# Fitting a nanobody to a loop and strand of a DUF4362 protein

This site asks a binder to satisfy exposed backbone groups, hydroxyls and charges of both signs while covering a few scattered hydrophobic side chains. Each polar group it buries loses water and needs a partner in return. The target was a DUF4362 domain-containing protein from Clostridia, and the binder a nanobody. Every structure here, and every gain, loss or lack of change, was computed rather than measured.

Target: MIVKCLDDTLCSTLTVNKEYNVIEEAPEYYVIIDDKNNETICRKSRFSIIEDGDLTKKAKATINELNYQLENEAKDIKQFSIRKNSKGEIKEISIKFKFN

Starting nanobody: QVQLQESGGGLVQAGGSLRLSCTTSGFIDPSDAMSWFRQAPGEEREFVGEIHLDVDLIRYADSVKGRFTISRDNAKNTFYLQMNSLKTEDTAVYYCARREGVSLRRITLSNYDPWGQGTQVTVSS

Folding the sequences together gives this model.
């Protein structure tokens, strides 16, 4: 789990907007690897959680917007490519448009 | 440079109570921990307990759980060790120390800087 520091008040080992790996989570605190590369106990209120689910939601919204644009606007696709693994699962989609 | 000074040691009868103080010369970073150690003659320094400052998370050695209590007063830059139900085996020099960085897995004496000078606690039968 990765968290983003929002509050480094009085703490010299944290930096606002920096992301930190959470080693352990308890009800009131995280254990993180700090700026000095030490495990340290920090109150949860210093951070916001960065979730993979947020990326999925953003990806779905972007796909919906793209579909709307392709259906309703004359957009020329310059490049379209898909990379797949050996099982046929999609690993990467790339779309480039003709306009600058 | 932060300096630590213990006080409140003395002679007490078994079953009695004593409160130790550790006064710091200045602010201690919330990312640090403050710890109490003790050392009996001919023994190695033994962990007693510590407080992690960002959340006031407190841990104790098994030998003192339920009898000793750590607290702090930020306005006075002071940390306390309240010792109750004292036993003769609690006789030792008690030290406070600061630990920079809070590794929960391996704690060595070299991780502590600075140390106080120590205060003697003697528990008589």
């Amino acid at each position: 789990m990765i968290v983003k520091c929002l509050d480094d008040t009085l703490c010299s080992t944290l930096t606002v907007n920096k992301e930190y790996n959470v080693i352990e989570e308890a009800p009131e605190y995280y254990v993180i690897i700090d700026d000095k590369n030490n495990e340290t106990i920090c109150r949860k209120s210093r951070f916001s959680i960065i979730e993979d689910g947020d990326l999925t939601k953003k990806a779905k919204a972007t796909i919906n917007e793209l579909n709307y644009q392709l259906e309703n606007e004359a957009k020329d696709i310059k490049q379209f490519s898909i990379r797949k693994n050996s099982k046929g699962e999609i690993k990467e989609i790339s779309i480039k448009f003709k306009f600058n | 440079q932060v300096q630590l000074q213990e006080s409140g040691g003395g002679l007490v009868q078994a079953g009695g109570s004593l409160r130790l103080s550790c006064t710091t010369s200045g602010f201690i970073d919330p990312s640090d921990a403050m710890s109490w150690f003790r050392q009996a003659p001919g023994e190695e320094r033994e962990f007693v307990g510590e407080i992690h400052l960002d959340v006031d998370l407190i841990r104790y050695a098994d030998s003192v759980k339920g009898r000793f209590t750590i607290s702090r007063d930020n306005a006075k830059n002071t940390f306390y060790l309240q010792m109750n139900s004292l036993k003769t085996e609690d006789t030792a020099v008690y030290y406070c120390a600061r630990r920079e960085g809070v590794s929960l897995r391996r704690i060595t004496l070299s991780n502590y800087d600075p140390w106080g000078q120590g205060t003697q606690v003697t528990v008589s039968s």

Numbering is sequential along each chain, with no antibody scheme. At the start, the nanobody's CDR1 loop lay along target Leu10 to Thr13, CDR2 met the region around target Ile41 and Arg43, and CDR3 followed the target strand from Glu39 to Ile41. A script chose each step's swaps and made them on the running best nanobody.

## Step 1: His52→Met, Asp54→Tyr, Glu100→Trp

In CDR2, His52 rested on target Ile41, while Asp54 hydrogen-bonded to the backbone of target Arg43 and paired with Arg46. In CDR3, Glu100 formed a salt bridge with target Lys36.

The modelled interaction got weaker, and the starting design stayed. The variant could not be placed reliably, but removing a carboxylate beside target arginines was a plausible cost.

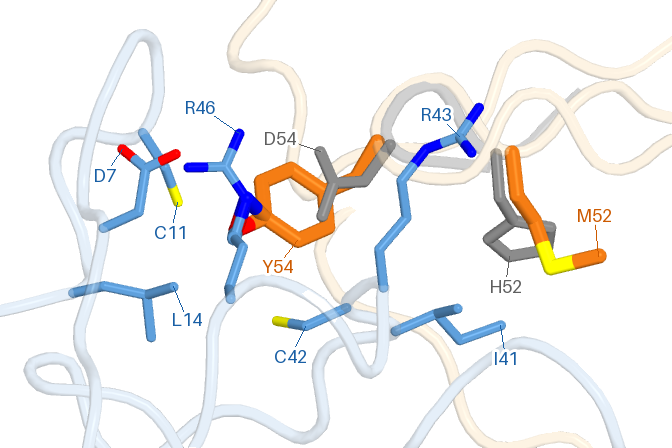
Asp54→Tyr and His52→Met, with old side chains gray, new ones orange, and target residues including Ile41, Arg43 and Arg46 blue. The close-ups each come from a single predicted structure, whose polar contacts are dashed; only those that persist from model to model count as bonds in the text.

## Step 2: Pro30→Leu, His52→Leu, Glu100→Trp

Pro30 in CDR1 lay against target Leu10, His52 against target Ile41, and Glu100 paired with target Lys36.

These swaps strengthened the modelled interaction and became the running best. Leu30 kept the packing and added a backbone hydrogen bond with target Leu10, probably because leucine has the amide hydrogen that proline lacks. Leu52 only grazed target Ile41, Trp100 had no steady partner, and binder Arg105 gained a salt bridge with target Glu73. Binder Ser31 lost its bond to target Thr13. No single swap could take the credit.

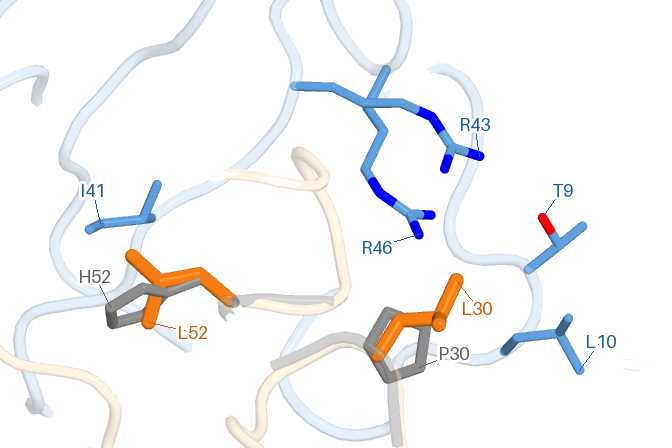
Pro30→Leu and His52→Leu near target Leu10 and Ile41, with the old binder laid onto the new pose.

## Step 3: Val102→Thr, Leu104→Arg

In CDR3, Val102 skimmed target Glu39 to Ile41, and Leu104 leaned on that isoleucine.

The modelled interaction was essentially unchanged, so neither swap was kept. Thr102 bonded to the backbone of target Ile41 and Arg104 paired with target Glu24, but binder Arg105 lost its salt bridge. Gains and losses may have cancelled.

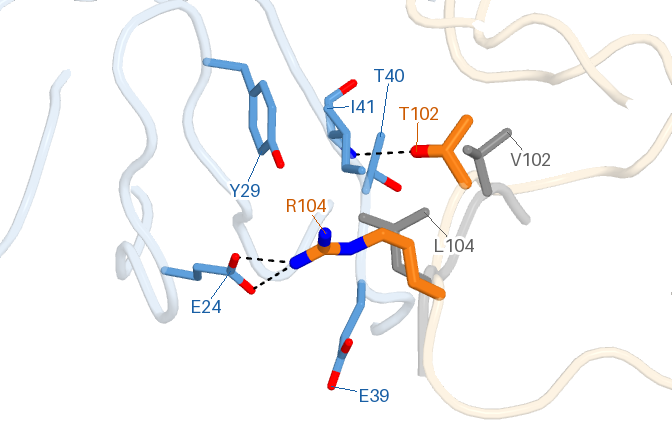
Val102→Thr and Leu104→Arg with target Glu24, Glu39 and Ile41.

## Step 4: Asp29→Ser, Val102→Ala, Leu104→Tyr

Asp29 in CDR1 touched target Cys11 and hydrogen-bonded to the side chain and backbone of target Ser12. Val102 and Leu104 lay by target Ile41.

With the modelled interaction holding level, the running best stayed. Ser29 preserved the hydrogen bonds, suggesting that a small hydroxyl could stand in for the carboxylate. Ala102 made a backbone bond with target Ile41, and Tyr104 took over the leucine's packing.

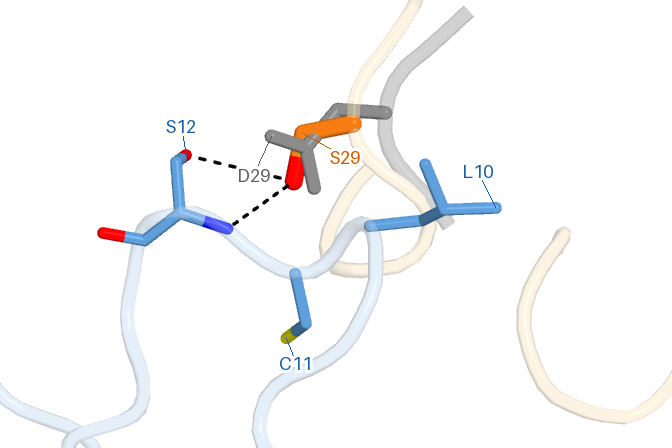
Asp29→Ser beside target Leu10, Cys11 and Ser12.

## Step 5: Leu30→Ile, Ser103→Tyr

Leu30 held target Leu10 through backbone and side chain, while Ser103 in CDR3 hydrogen-bonded to target Glu39.

The pair left the modelled interaction much weaker and was dropped. No dependable pose emerged. Isoleucine branches next to the backbone and might have disturbed the bond there, though the tyrosine could also have contributed.

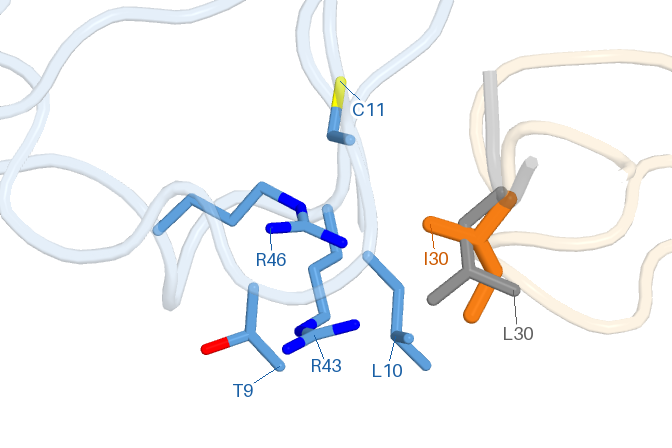
Leu30→Ile near target Thr9, Leu10 and Cys11.

## Step 6: Leu52→Pro, Arg106→Gly, Asn111→Asp

Leu52 brushed target Ile41. In CDR3, Arg106 hydrogen-bonded to target Asn72, and Asn111 had no lasting target contact.

A weaker modelled interaction ruled this set out. Pro52 still brushed the isoleucine, but Gly106 and Asp111 found no partner, and binder Arg105 lost target Glu73. The missing polar contacts may explain it, as may altered loop shapes from proline and glycine.

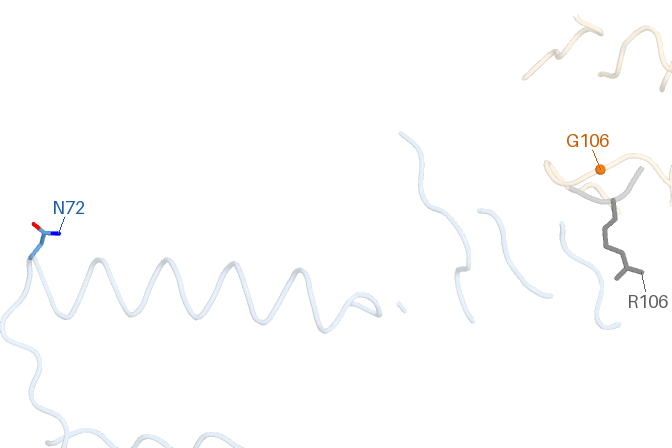
Arg106→Gly beside target Asn72.

## Step 7: Leu30→Tyr, Ser31→His, Leu52→Tyr

Leu30 sat on target Leu10, its neighbour Ser31 lightly touched target Cys11, Thr13 and Thr40, and Leu52 just reached target Ile41.

The modelled interaction stayed about the same, and nothing was carried forward. Tyr30 kept the leucine's contacts, His31 settled against target Cys11 and Thr13, and Tyr52 against Ile41. The contacts alone did not explain why fuller packing brought no gain.

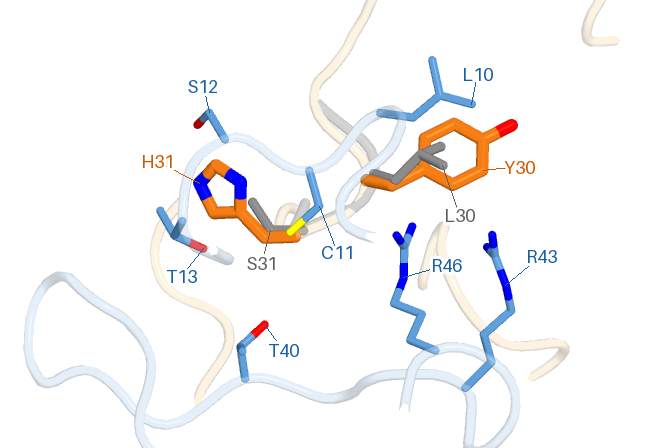
Leu30→Tyr and Ser31→His with target Leu10, Cys11, Thr13 and Thr40.

## Step 8: Leu30→Gly, Ser103→Tyr

Leu30 covered target Leu10, and Ser103 bonded to target Glu39.

The modelled interaction weakened, and both swaps were discarded. Gly30 retained the backbone bond but had no side chain to pack. Tyr103 spread over target Val31, Glu39 and Ile41, while binder Leu104 lost that isoleucine and binder Arg105 its salt bridge. The ring may have won its contacts at its neighbours' expense.

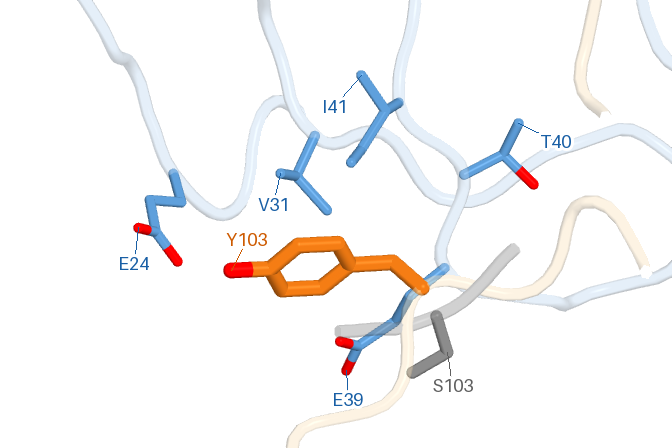
Ser103→Tyr with target Val31, Glu39 and Ile41.

## Step 9: Asp29→Tyr, Val55→Met, Leu104→Tyr

Asp29 bonded to target Ser12, Val55 in CDR2 lay against target Ile41 and Arg43, and Leu104 shared that isoleucine.

The modelled interaction became far weaker, with no trustworthy pose, and the set was rejected. Tyr104 had been tolerated in step 4, so suspicion fell on the other swaps, particularly a ring replacing the short, polar Asp29.

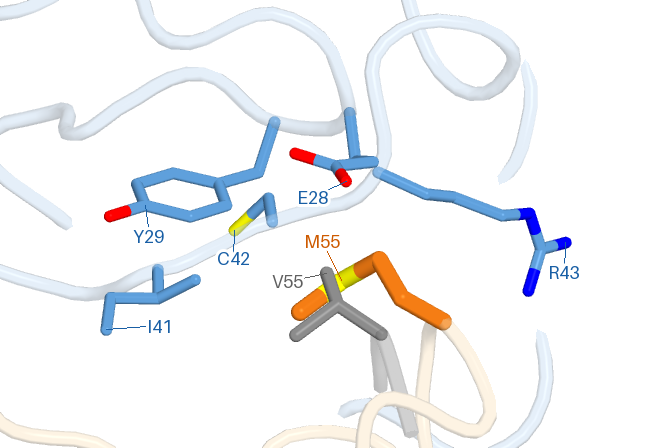
Val55→Met near target Glu28, Tyr29, Ile41 and Arg43.

## Step 10: Leu30→Met, Val55→Met

Both old side chains were branched and hydrophobic, Leu30 meeting target Leu10 and Val55 meeting target Ile41 and Arg43.

The methionines weakened the modelled interaction and were not kept. Those contacts survived, and Met55 also reached target Glu28 and Tyr29, but binder Arg105 lost its salt bridge. Ordering flexible side chains may have cost more than the extra reach returned.

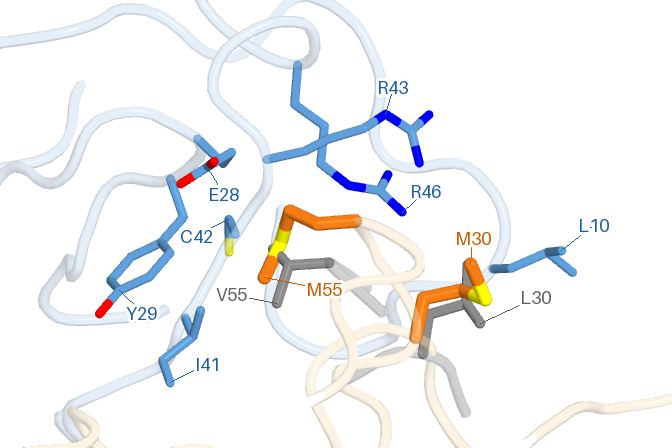
Val55→Met and Leu30→Met with target Leu10, Tyr29, Ile41 and Arg43.

## Step 11: Asp29→Trp, Arg106→His

Asp29 made hydrogen bonds with target Ser12, and Arg106 bonded to target Asn72.

The modelled interaction came out weaker, leaving the running best in place. The pose was uncertain, but together with steps 4 and 9 this suggested that binder position 29 suited small polar residues better than aromatic ones.

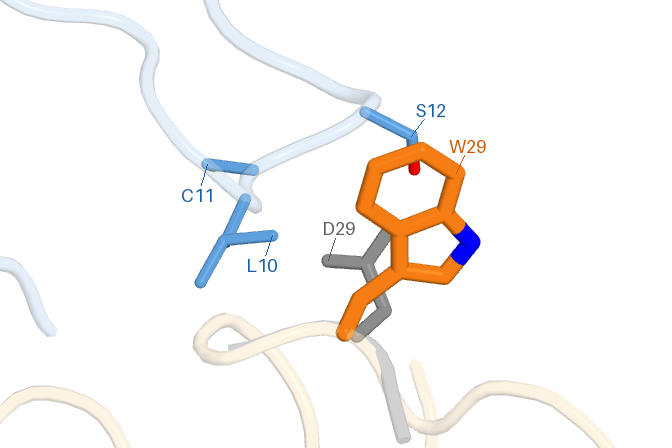
Asp29→Trp beside target Leu10, Cys11 and Ser12.

## Step 12: Phe27→Leu, Leu30→Trp, Leu57→Phe

Phe27 and Leu30 in CDR1 both pressed on target Leu10, while Leu57 in CDR2 grazed target Tyr29.

This variant was set aside for a weaker modelled interaction. Trp30 maintained the old contacts, but Leu27 scarcely reached the target leucine and Phe57 had no stable partner. Thinner cover of target Leu10 was one likely cost.

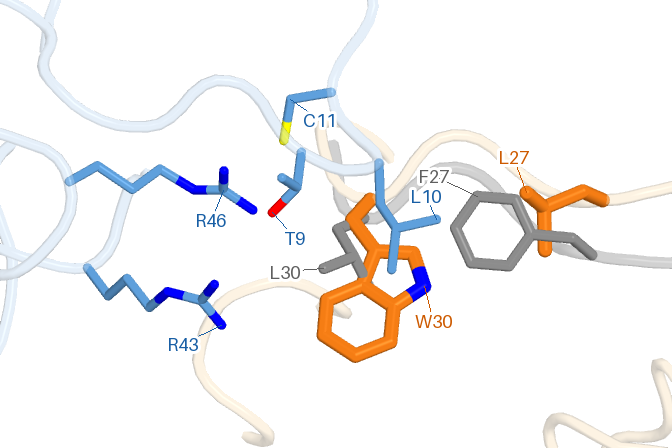
Leu30→Trp and Phe27→Leu near target Thr9, Leu10 and Cys11.

## Step 13: Ser31→Trp, Val55→Trp

Ser31 lay close to target Cys11, Thr13 and Thr40, and Val55 rested on target Ile41 and Arg43.

The modelled interaction weakened sharply, and neither swap survived. No reliable pose was found. Indole rings may have been too large for one or both of these positions.

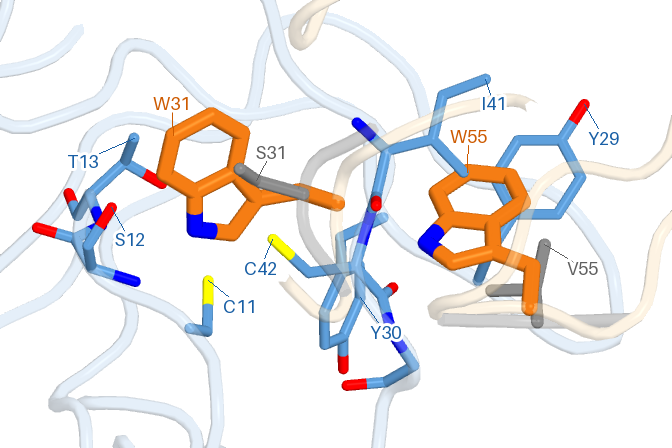
Val55→Trp and Ser31→Trp near target Thr13, Ile41 and Arg43, with the variant laid onto the earlier design's pose.

## Step 14: Leu30→Tyr, Val102→His, Leu104→Lys

Leu30 contacted target Leu10, Val102 skimmed the target strand, and Leu104 covered target Ile41.

There was no appreciable change in the modelled interaction, and the running best stood. Tyr30 again preserved the leucine's contacts, while His102 only brushed target Asn38 and Glu39. Lys104 paired with target Glu24, as arginine had, apparently an even trade of packing for charge pairing.

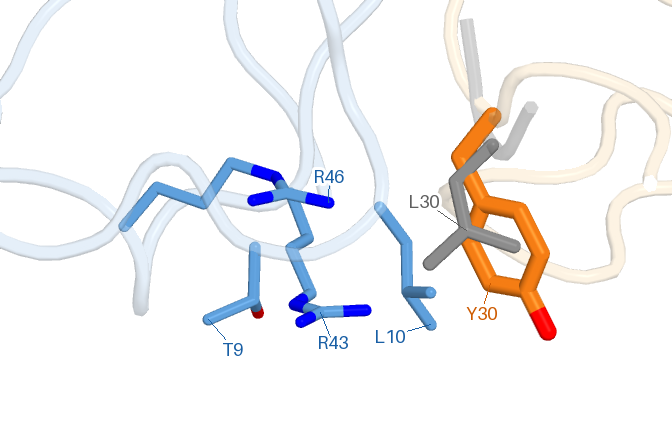
Leu30→Tyr with target Thr9, Leu10, Arg43 and Arg46.

## Step 15: Asp32→Asn, Val102→Thr

Asp32 in CDR1 had no persistent target contact, and Val102 made only glancing ones with target Glu39 to Ile41.

The modelled interaction grew stronger, giving a new running best. Thr102 made a backbone bond with target Glu39 and bonded to the backbone of target Ile41. Threonine has valine's shape but offers a hydroxyl, which probably suited this exposed strand. Binder Trp100 now settled on target Thr13 and Lys36, and binder Ser31 regained its bond to that threonine. Asn32 had no steady contact, yet losing the charge may have mattered, since Thr102 with Arg104 had brought no gain in step 3.

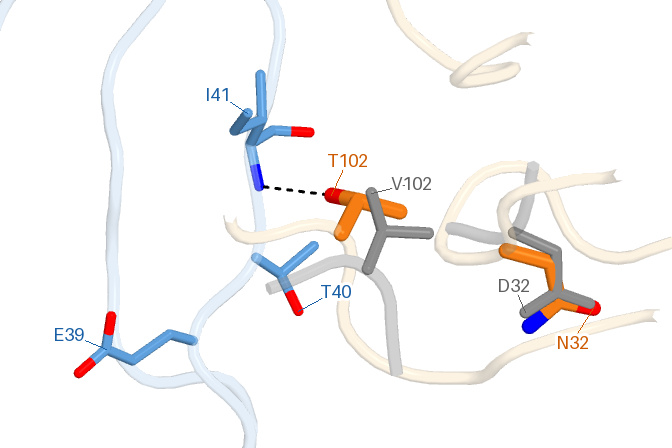
Val102→Thr and Asp32→Asn with target Glu39, Thr40 and Ile41.

## Step 16: Phe27→Ile, Leu30→Ile, Asp54→Met

Phe27 and Leu30 shared target Leu10, and Asp54 now formed salt bridges with target Arg43 and Arg46.

A far weaker modelled interaction followed, without a credible pose, and the swaps were dropped. Both Ile30 and removal of Asp54 had appeared in earlier losses, so either could have been responsible, as could losing the ring of Phe27.

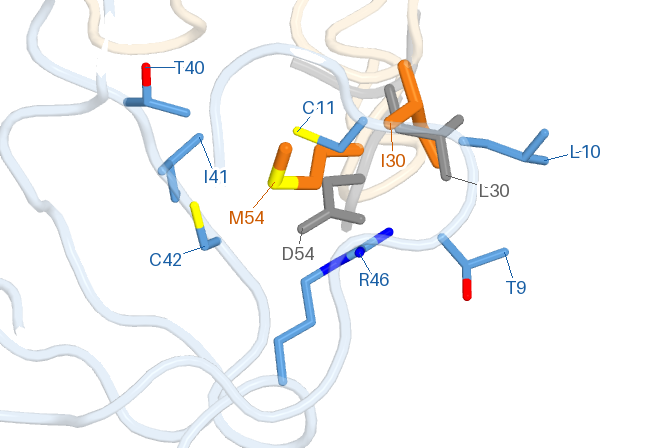
Asp54→Met and Leu30→Ile near target Leu10, Cys42 and Arg46.

## Step 17: Arg105→Ser, Tyr112→Phe

In the running best's CDR3, Arg105 now paired with target Glu39, while Tyr112 had no regular target contact.

The modelled interaction got stronger, and both swaps were carried forward. Neither new residue steadily touched the target, and binder Ser103 lost its side-chain bond to target Glu39. The contacts did not explain the gain; an effect on the loop's own conformation was possible.

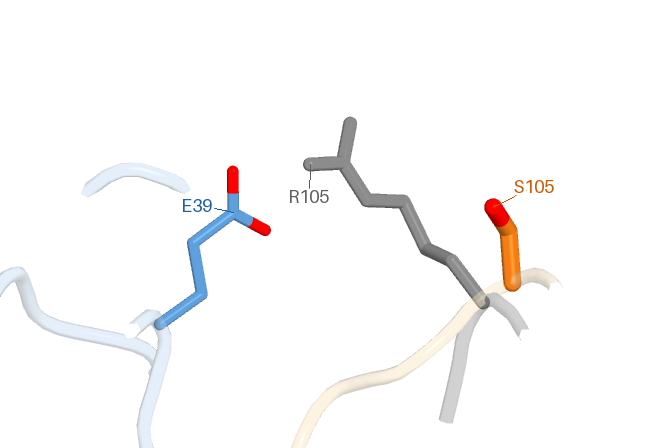
Arg105→Ser beside target Glu39.

## Step 18: Leu30→Phe, Trp100→Tyr

Leu30 lay on target Leu10, and Trp100 spanned target Thr13 and Lys36.

These swaps made the modelled interaction weaker and were rejected. Phe30 kept the leucine's contacts, but Tyr100 merely grazed target Asn38. The smaller ring probably could not replace the indole's broad contact with the threonine and lysine.

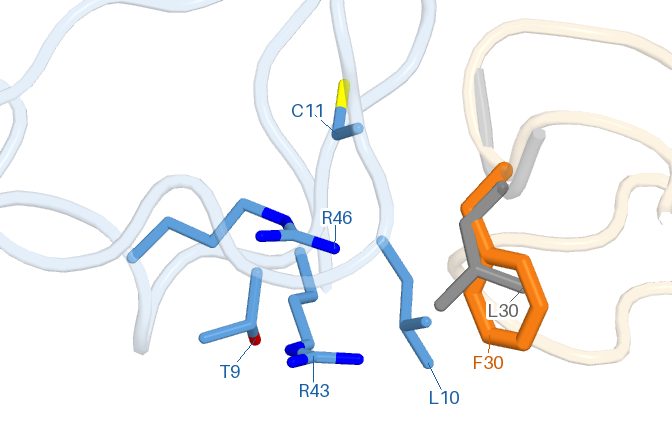
Leu30→Phe near target Thr9, Leu10 and Cys11.

## Step 19: Trp100→Glu, Thr102→Val

Both swaps restored starting residues. Trp100 had covered target Thr13 and Lys36, and Thr102 had bonded to the target backbone at Glu39 and Ile41.

The modelled interaction was much weaker, so the running best remained. Glu100 bonded to target Asn38 without recovering its original salt bridge, and Val102 kept only the backbone bond with target Glu39. Binder Ser31 and Ser103 also lost hydrogen bonds, suggesting that the tryptophan and threonine had helped seat both CDR1 and CDR3.

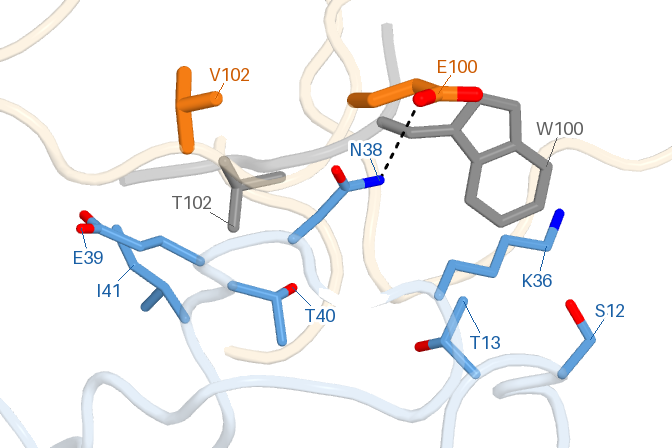
Trp100→Glu and Thr102→Val with target Thr13, Lys36, Asn38, Glu39 and Ile41.

## What this target wants from a binder

The overall best came from step 17 and carried Pro30→Leu, Asp32→Asn, His52→Leu, Glu100→Trp, Val102→Thr, Arg105→Ser and Tyr112→Phe. Its modelled interaction was far stronger than the starting design's, though the predicted interface was only moderately confident.

Final nanobody: QVQLQESGGGLVQAGGSLRLSCTTSGFIDLSNAMSWFRQAPGEEREFVGEILLDVDLIRYADSVKGRFTISRDNAKNTFYLQMNSLKTEDTAVYYCARRWGTSLSRITLSNFDPWGQGTQVTVSS

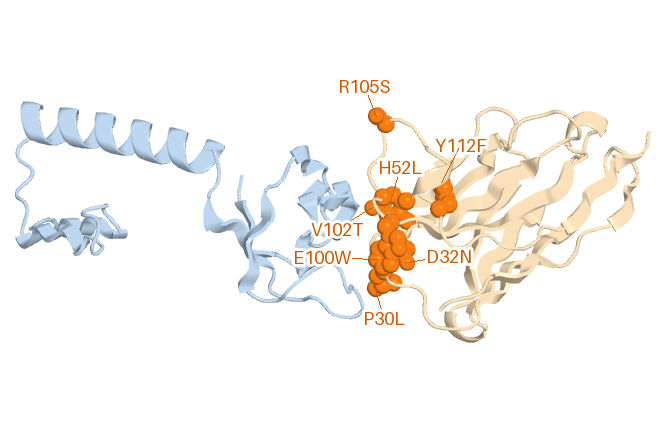
The final complex, with the target pale blue, the binder pale orange and side chains that differ from the start as orange spheres.

Because swaps always came in groups, preferences at single positions remain inferences. In CDR1, the predictions favored Phe27 and Leu30 against target Leu10, with a backbone hydrogen bond from position 30, and small polar residues at 29 and 31 for target Ser12 and Thr13, although His31 was tolerated. In CDR2, they favored Asp54 facing target Arg43 and Arg46, with compact hydrophobic residues at 52 and 55 on target Ile41. In CDR3, they favored Trp100 across target Thr13 and Lys36, and Thr102 and Ser103 bonding along the target strand.

The predictions went against variants with aromatics at binder position 29, isoleucine at 30, large residues at 55, tyrosine at 103 or no carboxylate at 54. Extra bulk or a new salt bridge was no assurance of a stronger modelled interaction; the favored design paired with the target's exposed backbone and packed closely beside those bonds.